The target was an L,D-TPase catalytic domain-containing protein.

Target sequence: MRRSVLRFAPLLLLLVAAASAQDEPALPEIDFVRVDKSERTIRLFSQGRLVRVIERIQMGDPVGPKRFEGDRRTPEGLYEIDWANPESAYYLSLHVSYPSEEDRAFAAARGRSAGGMIMIHGQPNGLSQGRVPGDWTDGCIAVSNDEIEYLWQTVPDGTPIEIRP

Starting minibinder sequence: SQEELVRALFAELERVAAEAAAAGDDDDGDDDHPADGGSGEPLTPEEAKKMSVFRRALRPFFPLFSAEERKRLFREWAAR

Computed backbone of the complex, before any changes:
């Protein structure tokens, strides 16, 4: 029965090749971001699965949605991560698409600017240790430098972000 | 080598930029970029377009360059 041995070898090679094509680990591609301001967390999702939780995020005034330029608040609602900056004063940053048309209209109806330039970013350049204590931004969301590196590598432009109270 | 990595990155930058141009850029109308509520200096609309291309192209190369190198390479890309 010499034919049986030769037949098994080709089938085994095909199965191994298919499995090997799926073994390479890669950083996940994030397709949804959820910020919870009261919990101080960012949850990162890929294909409906939670892949990471970032904790102890920092803001300015953490209570209530941003409405106006200068209010030091972080927006609430649905936005997207639309661009990034490698030359941030805070290491790396990702931009949140605040203000929306609705946000601009809300502020304009009251004779005000909605503000803008709401970022998720790292810590100040030149910091000698870990993190600035407490809430220290003017409405941006601050994370550790390792955390913003992860976000930079895994969150593509256009990724939706939900910011909850 | 580092020289080979930089050449590979700029080849990828050119490829990604060409894709963006073929797909159509954002409208010619400039968005106002208010300076409040954020950290760091705002990008101009043109710098934002350059950065979008740069970040897409850099993604597979990110761990191969230091933070200082990534800044320098962006400045070189933006100048083109």
């Amino acid at each position: 029965m010499r034919r049986s041995v030769l037949r098994f070898a080709p089938l085994l090679l095909l199965l191994v090749a298919a499995a090997s094509a799926q073994d390479e680990p890669a950083l996940p591609e994030i397709d949804f971001v959820r910020v919870d301001k009261s919990e101080r967390t960012i949850r990162l999702f890929s294909q409906g699965r939670l892949v990471r939780v970032i904790e102890r995020i920092q803001m300015g005034d953490p209570v209530g949605p941003k409405r106006f330029e200068g209010d030091r608040r972080t927006p609430e609602g649905l936005y997207e991560i639309d661009w990034a900056n490698p030359e941030s004063a805070y290491y790396l940053s990702l931009h949140v698409s605040y203000p929306s048309e609705e946000d601009r209209a809300f502020a304009a109806a009251r004779g005000r600017s909605a503000g803008g330039m709401i970022m998720i970013h790292g810590q100040p350049n030149g910091l000698s240790q870990g993190r600035v204590p407490g809430d220290w931004t003017d409405g941006c969301i601050a994370v550790s430098n390792d955390e913003i590196e992860y976000l930079w590598q895994t969150v593509p432009d256009g990724t939706p972000i939900e910011i909850r109270p | 080598s580092q020289e080979e990595l930089v050449r590979a990155l700029f080849a990828e930058l050119e490829r990604v930029a060409a894709e963006a141009a073929a797909a159509g850029d954002d409208d010619d109308g400039d968005d106002d970029h208010p300076a409040d509520g954020g950290s760091g200096e705002p990008l101009t609309p043109e710098e934002a377009k350059k950065m979008s291309v740069f970040r897409r192209a850099l993604r597979p190369f990110f761990p191969l360059f230091s933070a200082e190198e990534r800044k320098r390479l962006f400045r070189e890309w933006a100048a083109r």

All structures and binding effects described here were predicted by computation, and none was measured.

The first step, R70Y in the binder's third helix, had a negative predicted effect. It exchanged a flexible, positively charged side chain for a neutral aromatic one. Neither the start nor the mutant could be placed on the target with confidence, so no contact could be blamed. The start remained the working design.

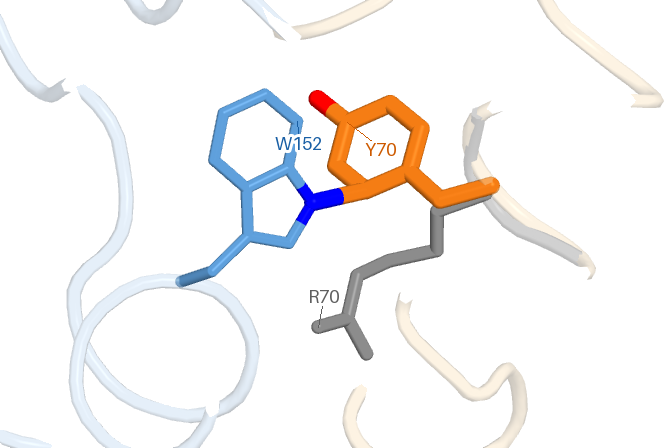
R70Y near target W152, with the old binder laid onto the new pose; in the close-ups the old side chain is gray, the new one orange and the target's residues blue. Dashes in these pictures mark polar contacts in a single prediction; the text goes by what most predictions agree on, which may be fewer bonds.

R55Y, in the binder's second helix, was also predicted to be harmful. The binding mode was uncertain with either residue, which left it open whether the lost charge or the bulky phenol ring was responsible. Arginine stayed at this position.

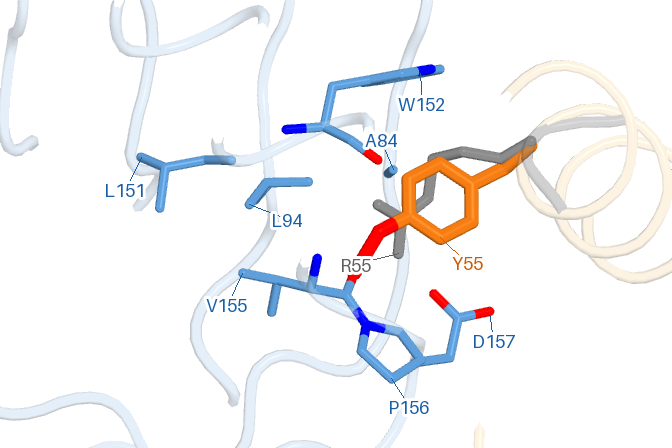
R55Y with target A84, L94, W152, V155 and D157, the old binder superposed on the new pose.

The next step, D36Q, fell in the long loop between the binder's first two helices, and its predicted effect was neutral. The working design offered no reliable picture of the aspartate, and in the mutant the longer, uncharged glutamine only grazed target M117. So marginal a contact would be expected to add little, and the mutation was not kept.

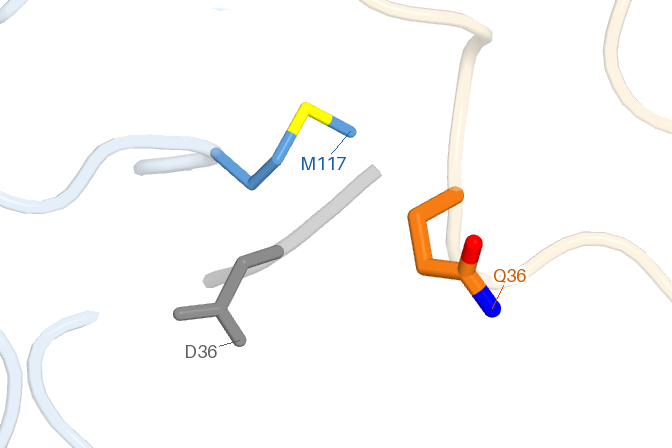
D36Q beside target M117, with the old binder overlaid on the new pose.

G37R, one position along the loop, was predicted to be harmless but no help. Arginine brought a long cationic side chain to a site that had none, and came just within reach of target D138. The charges were complementary, yet no salt bridge was modelled, which may be why nothing was gained. The working design retained its glycine.

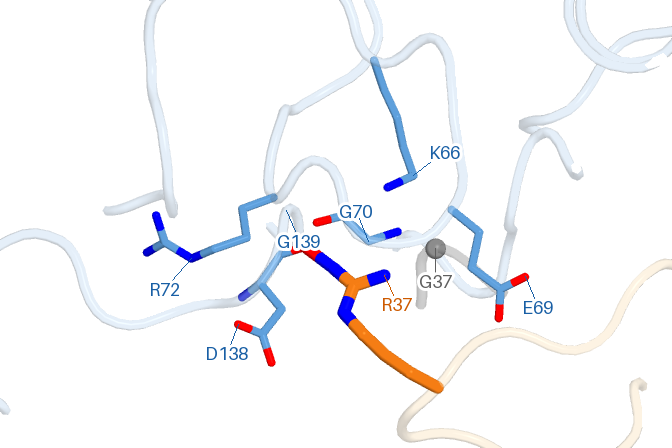
G37R with target K66, E69, R72 and D138, the old binder laid over the new pose.

With H33Y, earlier in the same loop, predicted binding stayed about the same. Tyrosine offered a larger ring and a hydroxyl in place of the imidazole, but the binder's position remained unsettled with both, and there were no dependable contacts to compare. Histidine was left in place.

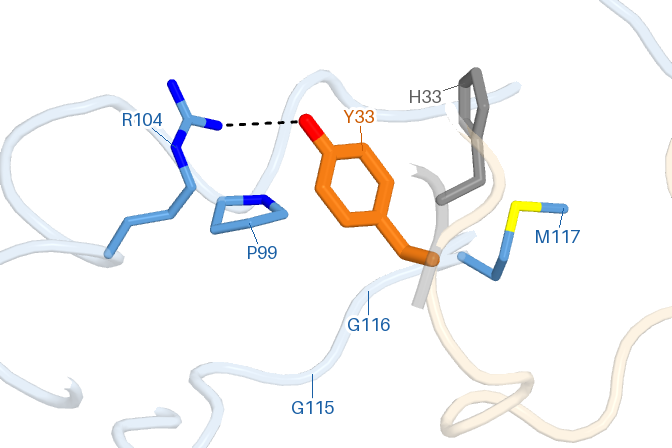
H33Y near target P99, R104, G115, G116 and M117.

For F62M, in the binder's second helix, the predicted effect was negative. Methionine preserved the hydrophobic character of the site while giving up a flat, rigid ring. This suggested that shape mattered here, although neither model was certain enough to show how. The mutation was dropped.

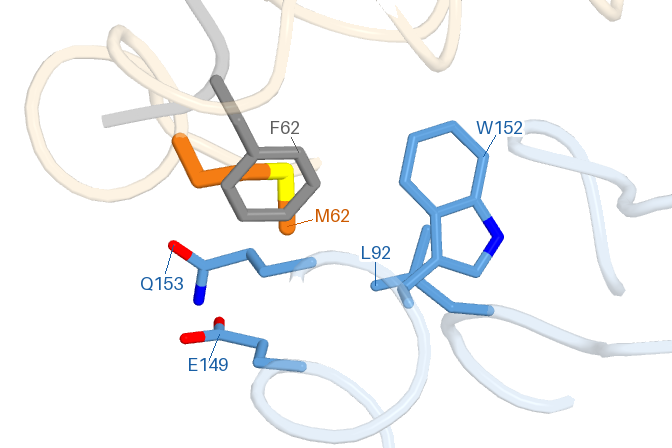
F62M among target L92, E149, W152 and Q153.

S39D, back in the long loop, was predicted to be helpful. Whereas the serine version had no well-defined placement, the aspartate hydrogen-bonded to target S88 and S93 and lay against S88 and M119. A carboxylate suits a pair of serines, since both its oxygens can accept hydrogen bonds from hydroxyls, and it reaches farther than the serine it replaced. It plausibly gave a flexible, glycine-rich stretch of the binder a specific point of attachment. The S39D variant became the working design.

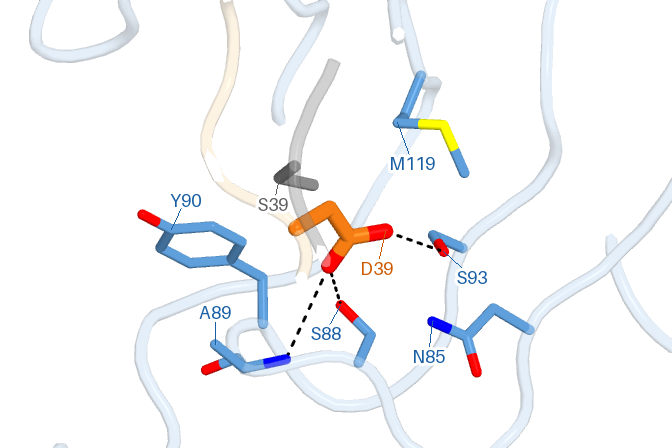
S39D with target N85, S88, S93 and M119, the old binder superposed on the new pose.

On that background, the loop mutation A35T had a neutral predicted effect. The alanine had rested against target M117, while the branched, more polar threonine only brushed target E69. Binder D39 also lost its packing against target M119. That these changes carried no evident cost suggested that neither packing contact was essential. The working design kept A35.

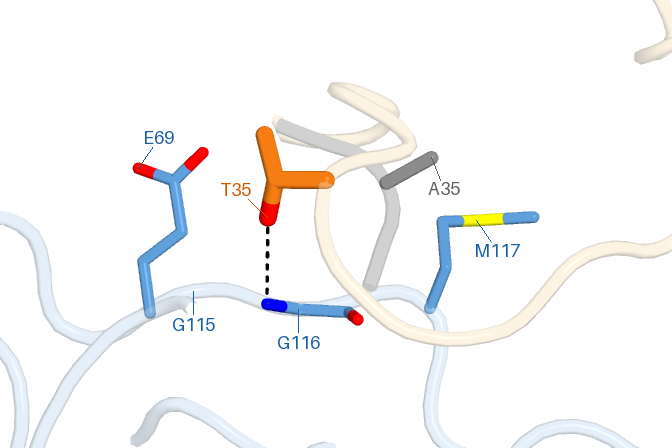
A35T beside target E69, G115, G116 and M117.

D39L was predicted to be harmful. Leucine resembles aspartate in outline, branching at the same carbon, but its side chain cannot form the hydrogen bonds that D39 made to target S88 and S93. With leucine, the binder could no longer be positioned reliably. The likely reading was that this site depended on polar recognition, and that a hydrophobic group was no substitute even with target M119 nearby. Aspartate was retained.

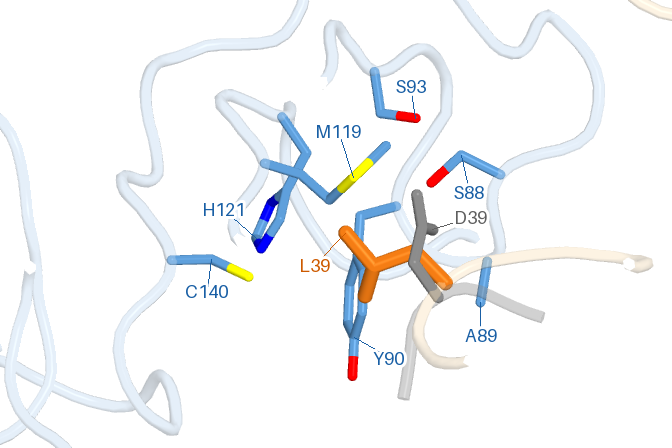
D39L with target S88, Y90, S93 and M119.

H33S left predicted binding essentially unchanged. The histidine ring had leaned on target P99, and the much smaller serine made only glancing contacts with target Y98, P99, R104 and the stretch from G115 to M117. Taken with the earlier tyrosine, this pointed to a tolerant loop position where side-chain size counted for little. Serine was not carried forward.

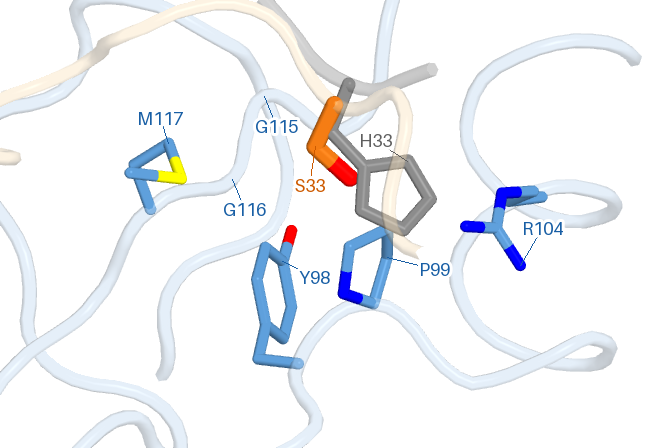
H33S near target Y98, P99, R104 and M117.

R55H, in the second helix, had a large positive predicted effect. The arginine had already been well engaged, packing against target A84 and W152, hydrogen-bonding to the backbone of W152 and V155, and forming a salt bridge with D157. Histidine kept the packing against A84 and W152 and the bond to the W152 backbone. It gave up the bond to V155, and met D157 through a hydrogen bond and packing instead of the salt bridge. Its neighbours on the binder changed partners too: M51 left target P86 for W83 and N85, and F54 gained contact with P86.

One interpretation was that the compact imidazole satisfied polar groups at this site with fewer rotatable bonds to immobilize, and let the helix sit more favourably against the target. The contacts could not separate the histidine's own contribution from that of the rearrangement around it. A ring alone seemed insufficient, given the result for tyrosine on the starting sequence. The working design became S39D+R55H.

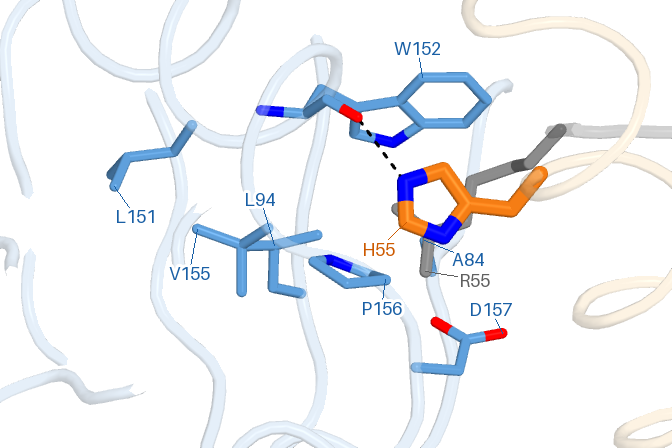
R55H among target A84, W152, V155, P156 and D157.

The next step, A35G in the loop, was predicted to be harmless, with no gain. Removing the methyl group reduced the packing against target M117 to faint contacts with E69, G116 and M117, and binder H55 no longer packed against target D157. As with threonine, the alanine side chain appeared dispensable, but the working design was left as it was.

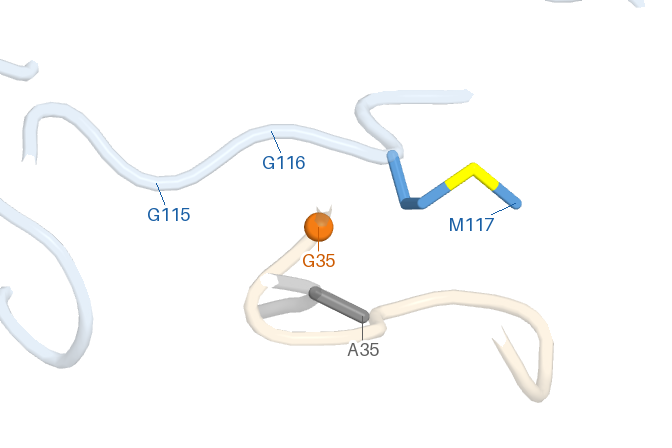
A35G alongside target G115, G116 and M117.

The predicted effect of F62L was strongly negative. From the binder's second helix, the phenylalanine had packed against target L92, on a strand, and E149, W152 and Q153, on a helix. Leucine touched all the same residues, so the identity of the partners did not explain the loss. The difference may have lain in the quality of the fit, as a broad, flat ring can cover a tryptophan and the aliphatic parts of nearby side chains more fully than a smaller, branched group. That would agree with the earlier methionine result. F62 stayed.

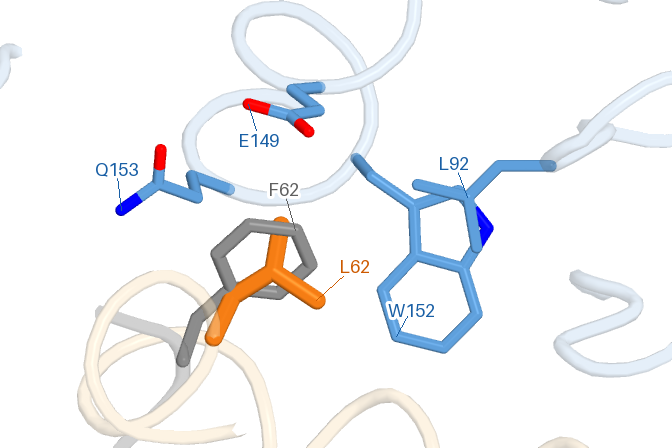
F62L with target L92, E149, W152 and Q153.

D36E, in the binder's loop, had a neutral predicted effect. Both acids formed a salt bridge with target K66, packed against E69 and hydrogen-bonded to the backbone of G70. The aspartate had also packed against K66 and G115 and bonded to the G116 backbone through both its side chain and its main chain, contacts that the longer glutamate lacked. The shared interactions may have been enough, though the neutral result for glutamine on the starting sequence left the need for a charge unproven. Aspartate remained.

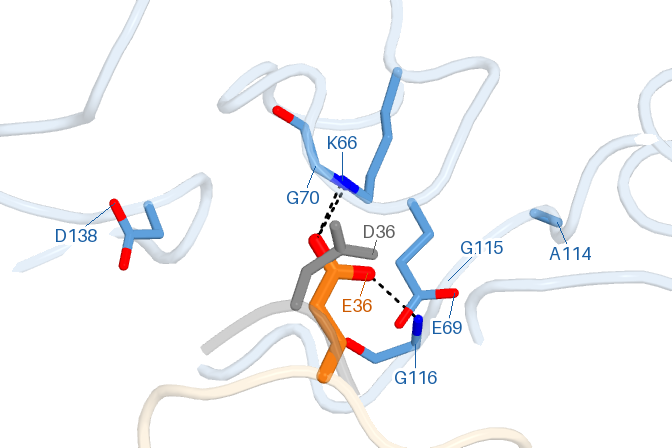
D36E near target K66, E69, G70, G115 and G116.

L43P, in the loop leading into the binder's second helix, was predicted to be helpful. Leucine and proline both lay against target W83. Elsewhere, binder M51 lost its packing against target N85, as did binder H55 against target D157, so the contacts did not account for the gain. Proline restricts the backbone, and directly after binder P42 it may have stiffened this segment while still presenting a nonpolar ring to the tryptophan. The mutation was kept, making the working design S39D+L43P+R55H.

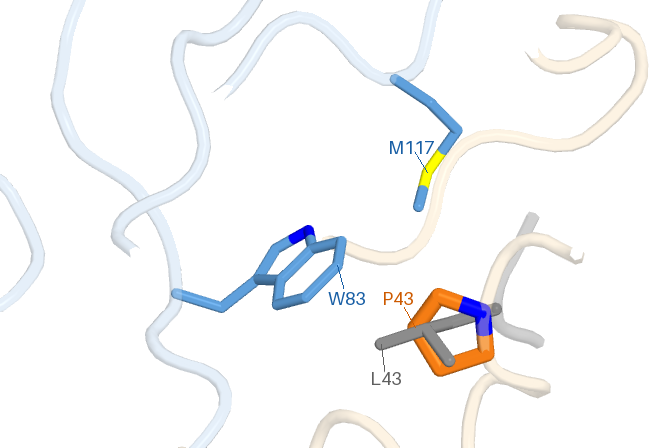
L43P beside target W83 and M117.

D28Y, in the acidic run of the binder's loop, was predicted to be neither helpful nor harmful. The aspartate had no consistent partner on the target, and tyrosine merely skimmed target D82 and D157. The position seemed too peripheral for a large aromatic group to bury useful surface, and the mutation was not adopted.

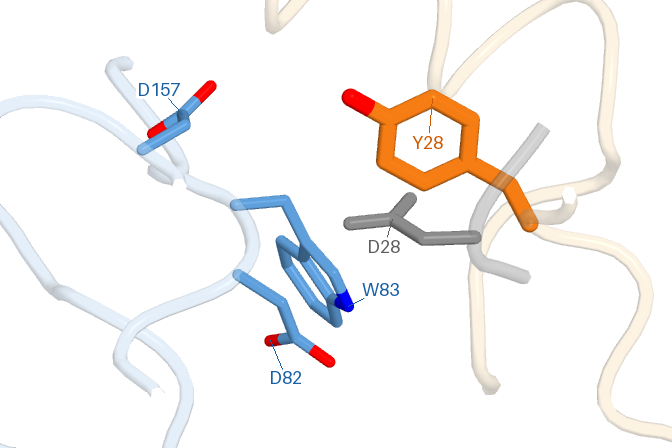
D28Y with target D82, W83 and D157.

F62N was predicted to be very harmful. The small, polar asparagine kept contact with target Q153 but lost L92, E149 and W152. The disturbance spread across the binder's second and third helices: R59 stopped packing against target Q153, K71 came away from target E87, and R70 traded its hydrogen bond to target Y91 for a salt bridge with E149. The new ion pair apparently could not make up for an uncovered hydrophobic patch and the other lost contacts. Phenylalanine was retained.

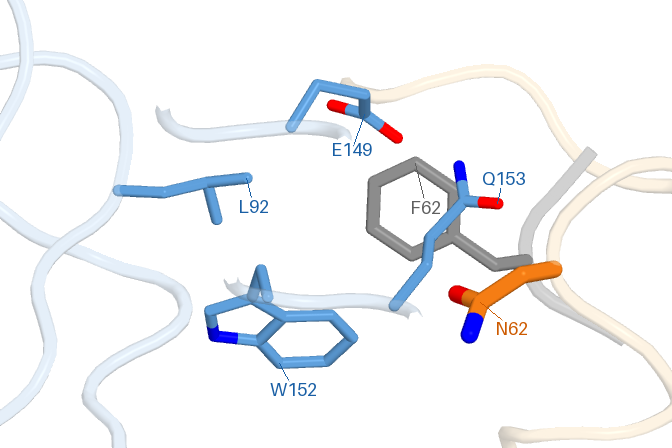
F62N among target L92, E149, W152 and Q153.

The best design of the series was S39D+L43P+R55H. Relative to the start, the combined predicted effect was strongly positive, and the interface was modelled with confidence.

Final sequence: SQEELVRALFAELERVAAEAAAAGDDDDGDDDHPADGGDGEPPTPEEAKKMSVFHRALRPFFPLFSAEERKRLFREWAAR

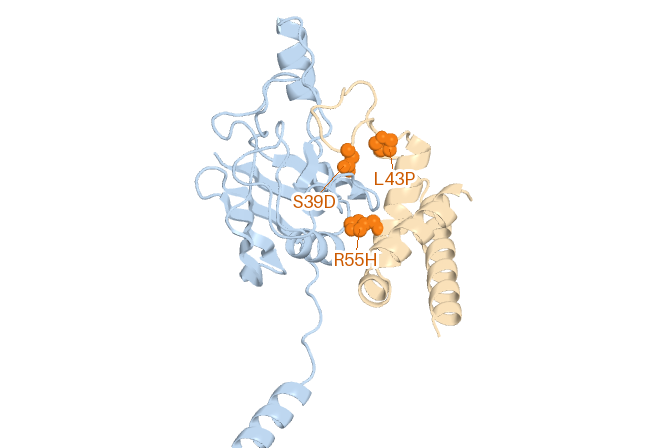
The whole final complex, with the target pale blue, the binder pale orange and the side chains of S39D+L43P+R55H as orange spheres.

Overall, the predictions favoured a binder that combined close helical packing around target W152 with a polar anchor in its loop. In the second helix, binder F54, H55, L58 and F62 all met that tryptophan. Position 62 called for phenylalanine, probably for its broad aromatic face against target L92, E149, W152 and Q153. Position 55 did best with histidine, a compact polar ring that could pack while hydrogen-bonding to target D157 and the W152 backbone. In the loop, the preference was for aspartate at 39, which bonded to target N85, S88 and S93 in the final model, and for proline at 43, against target W83.

Other contacts supported this core. Binder D36 paired with target K66, and glutamate was predicted to serve about as well. The third helix met target P86, E87 and Y91, with binder R70 hydrogen-bonding to Y91. Binder R59 and R75 formed salt bridges with target E29 and E87, respectively, but neither was varied, so their importance remained unknown.

The predictions argued against replacing binder F62 with an aliphatic or small polar residue, putting a hydrophobic residue such as leucine at 39, and using tyrosine at 55 or 70, although both tyrosines were assessed only while the binding mode was uncertain. The substitutions tried at binder positions 28, 33, 35, 36 and 37 made little difference, which left D39, P43, H55 and F62 as the residues whose retention the predictions most clearly favoured.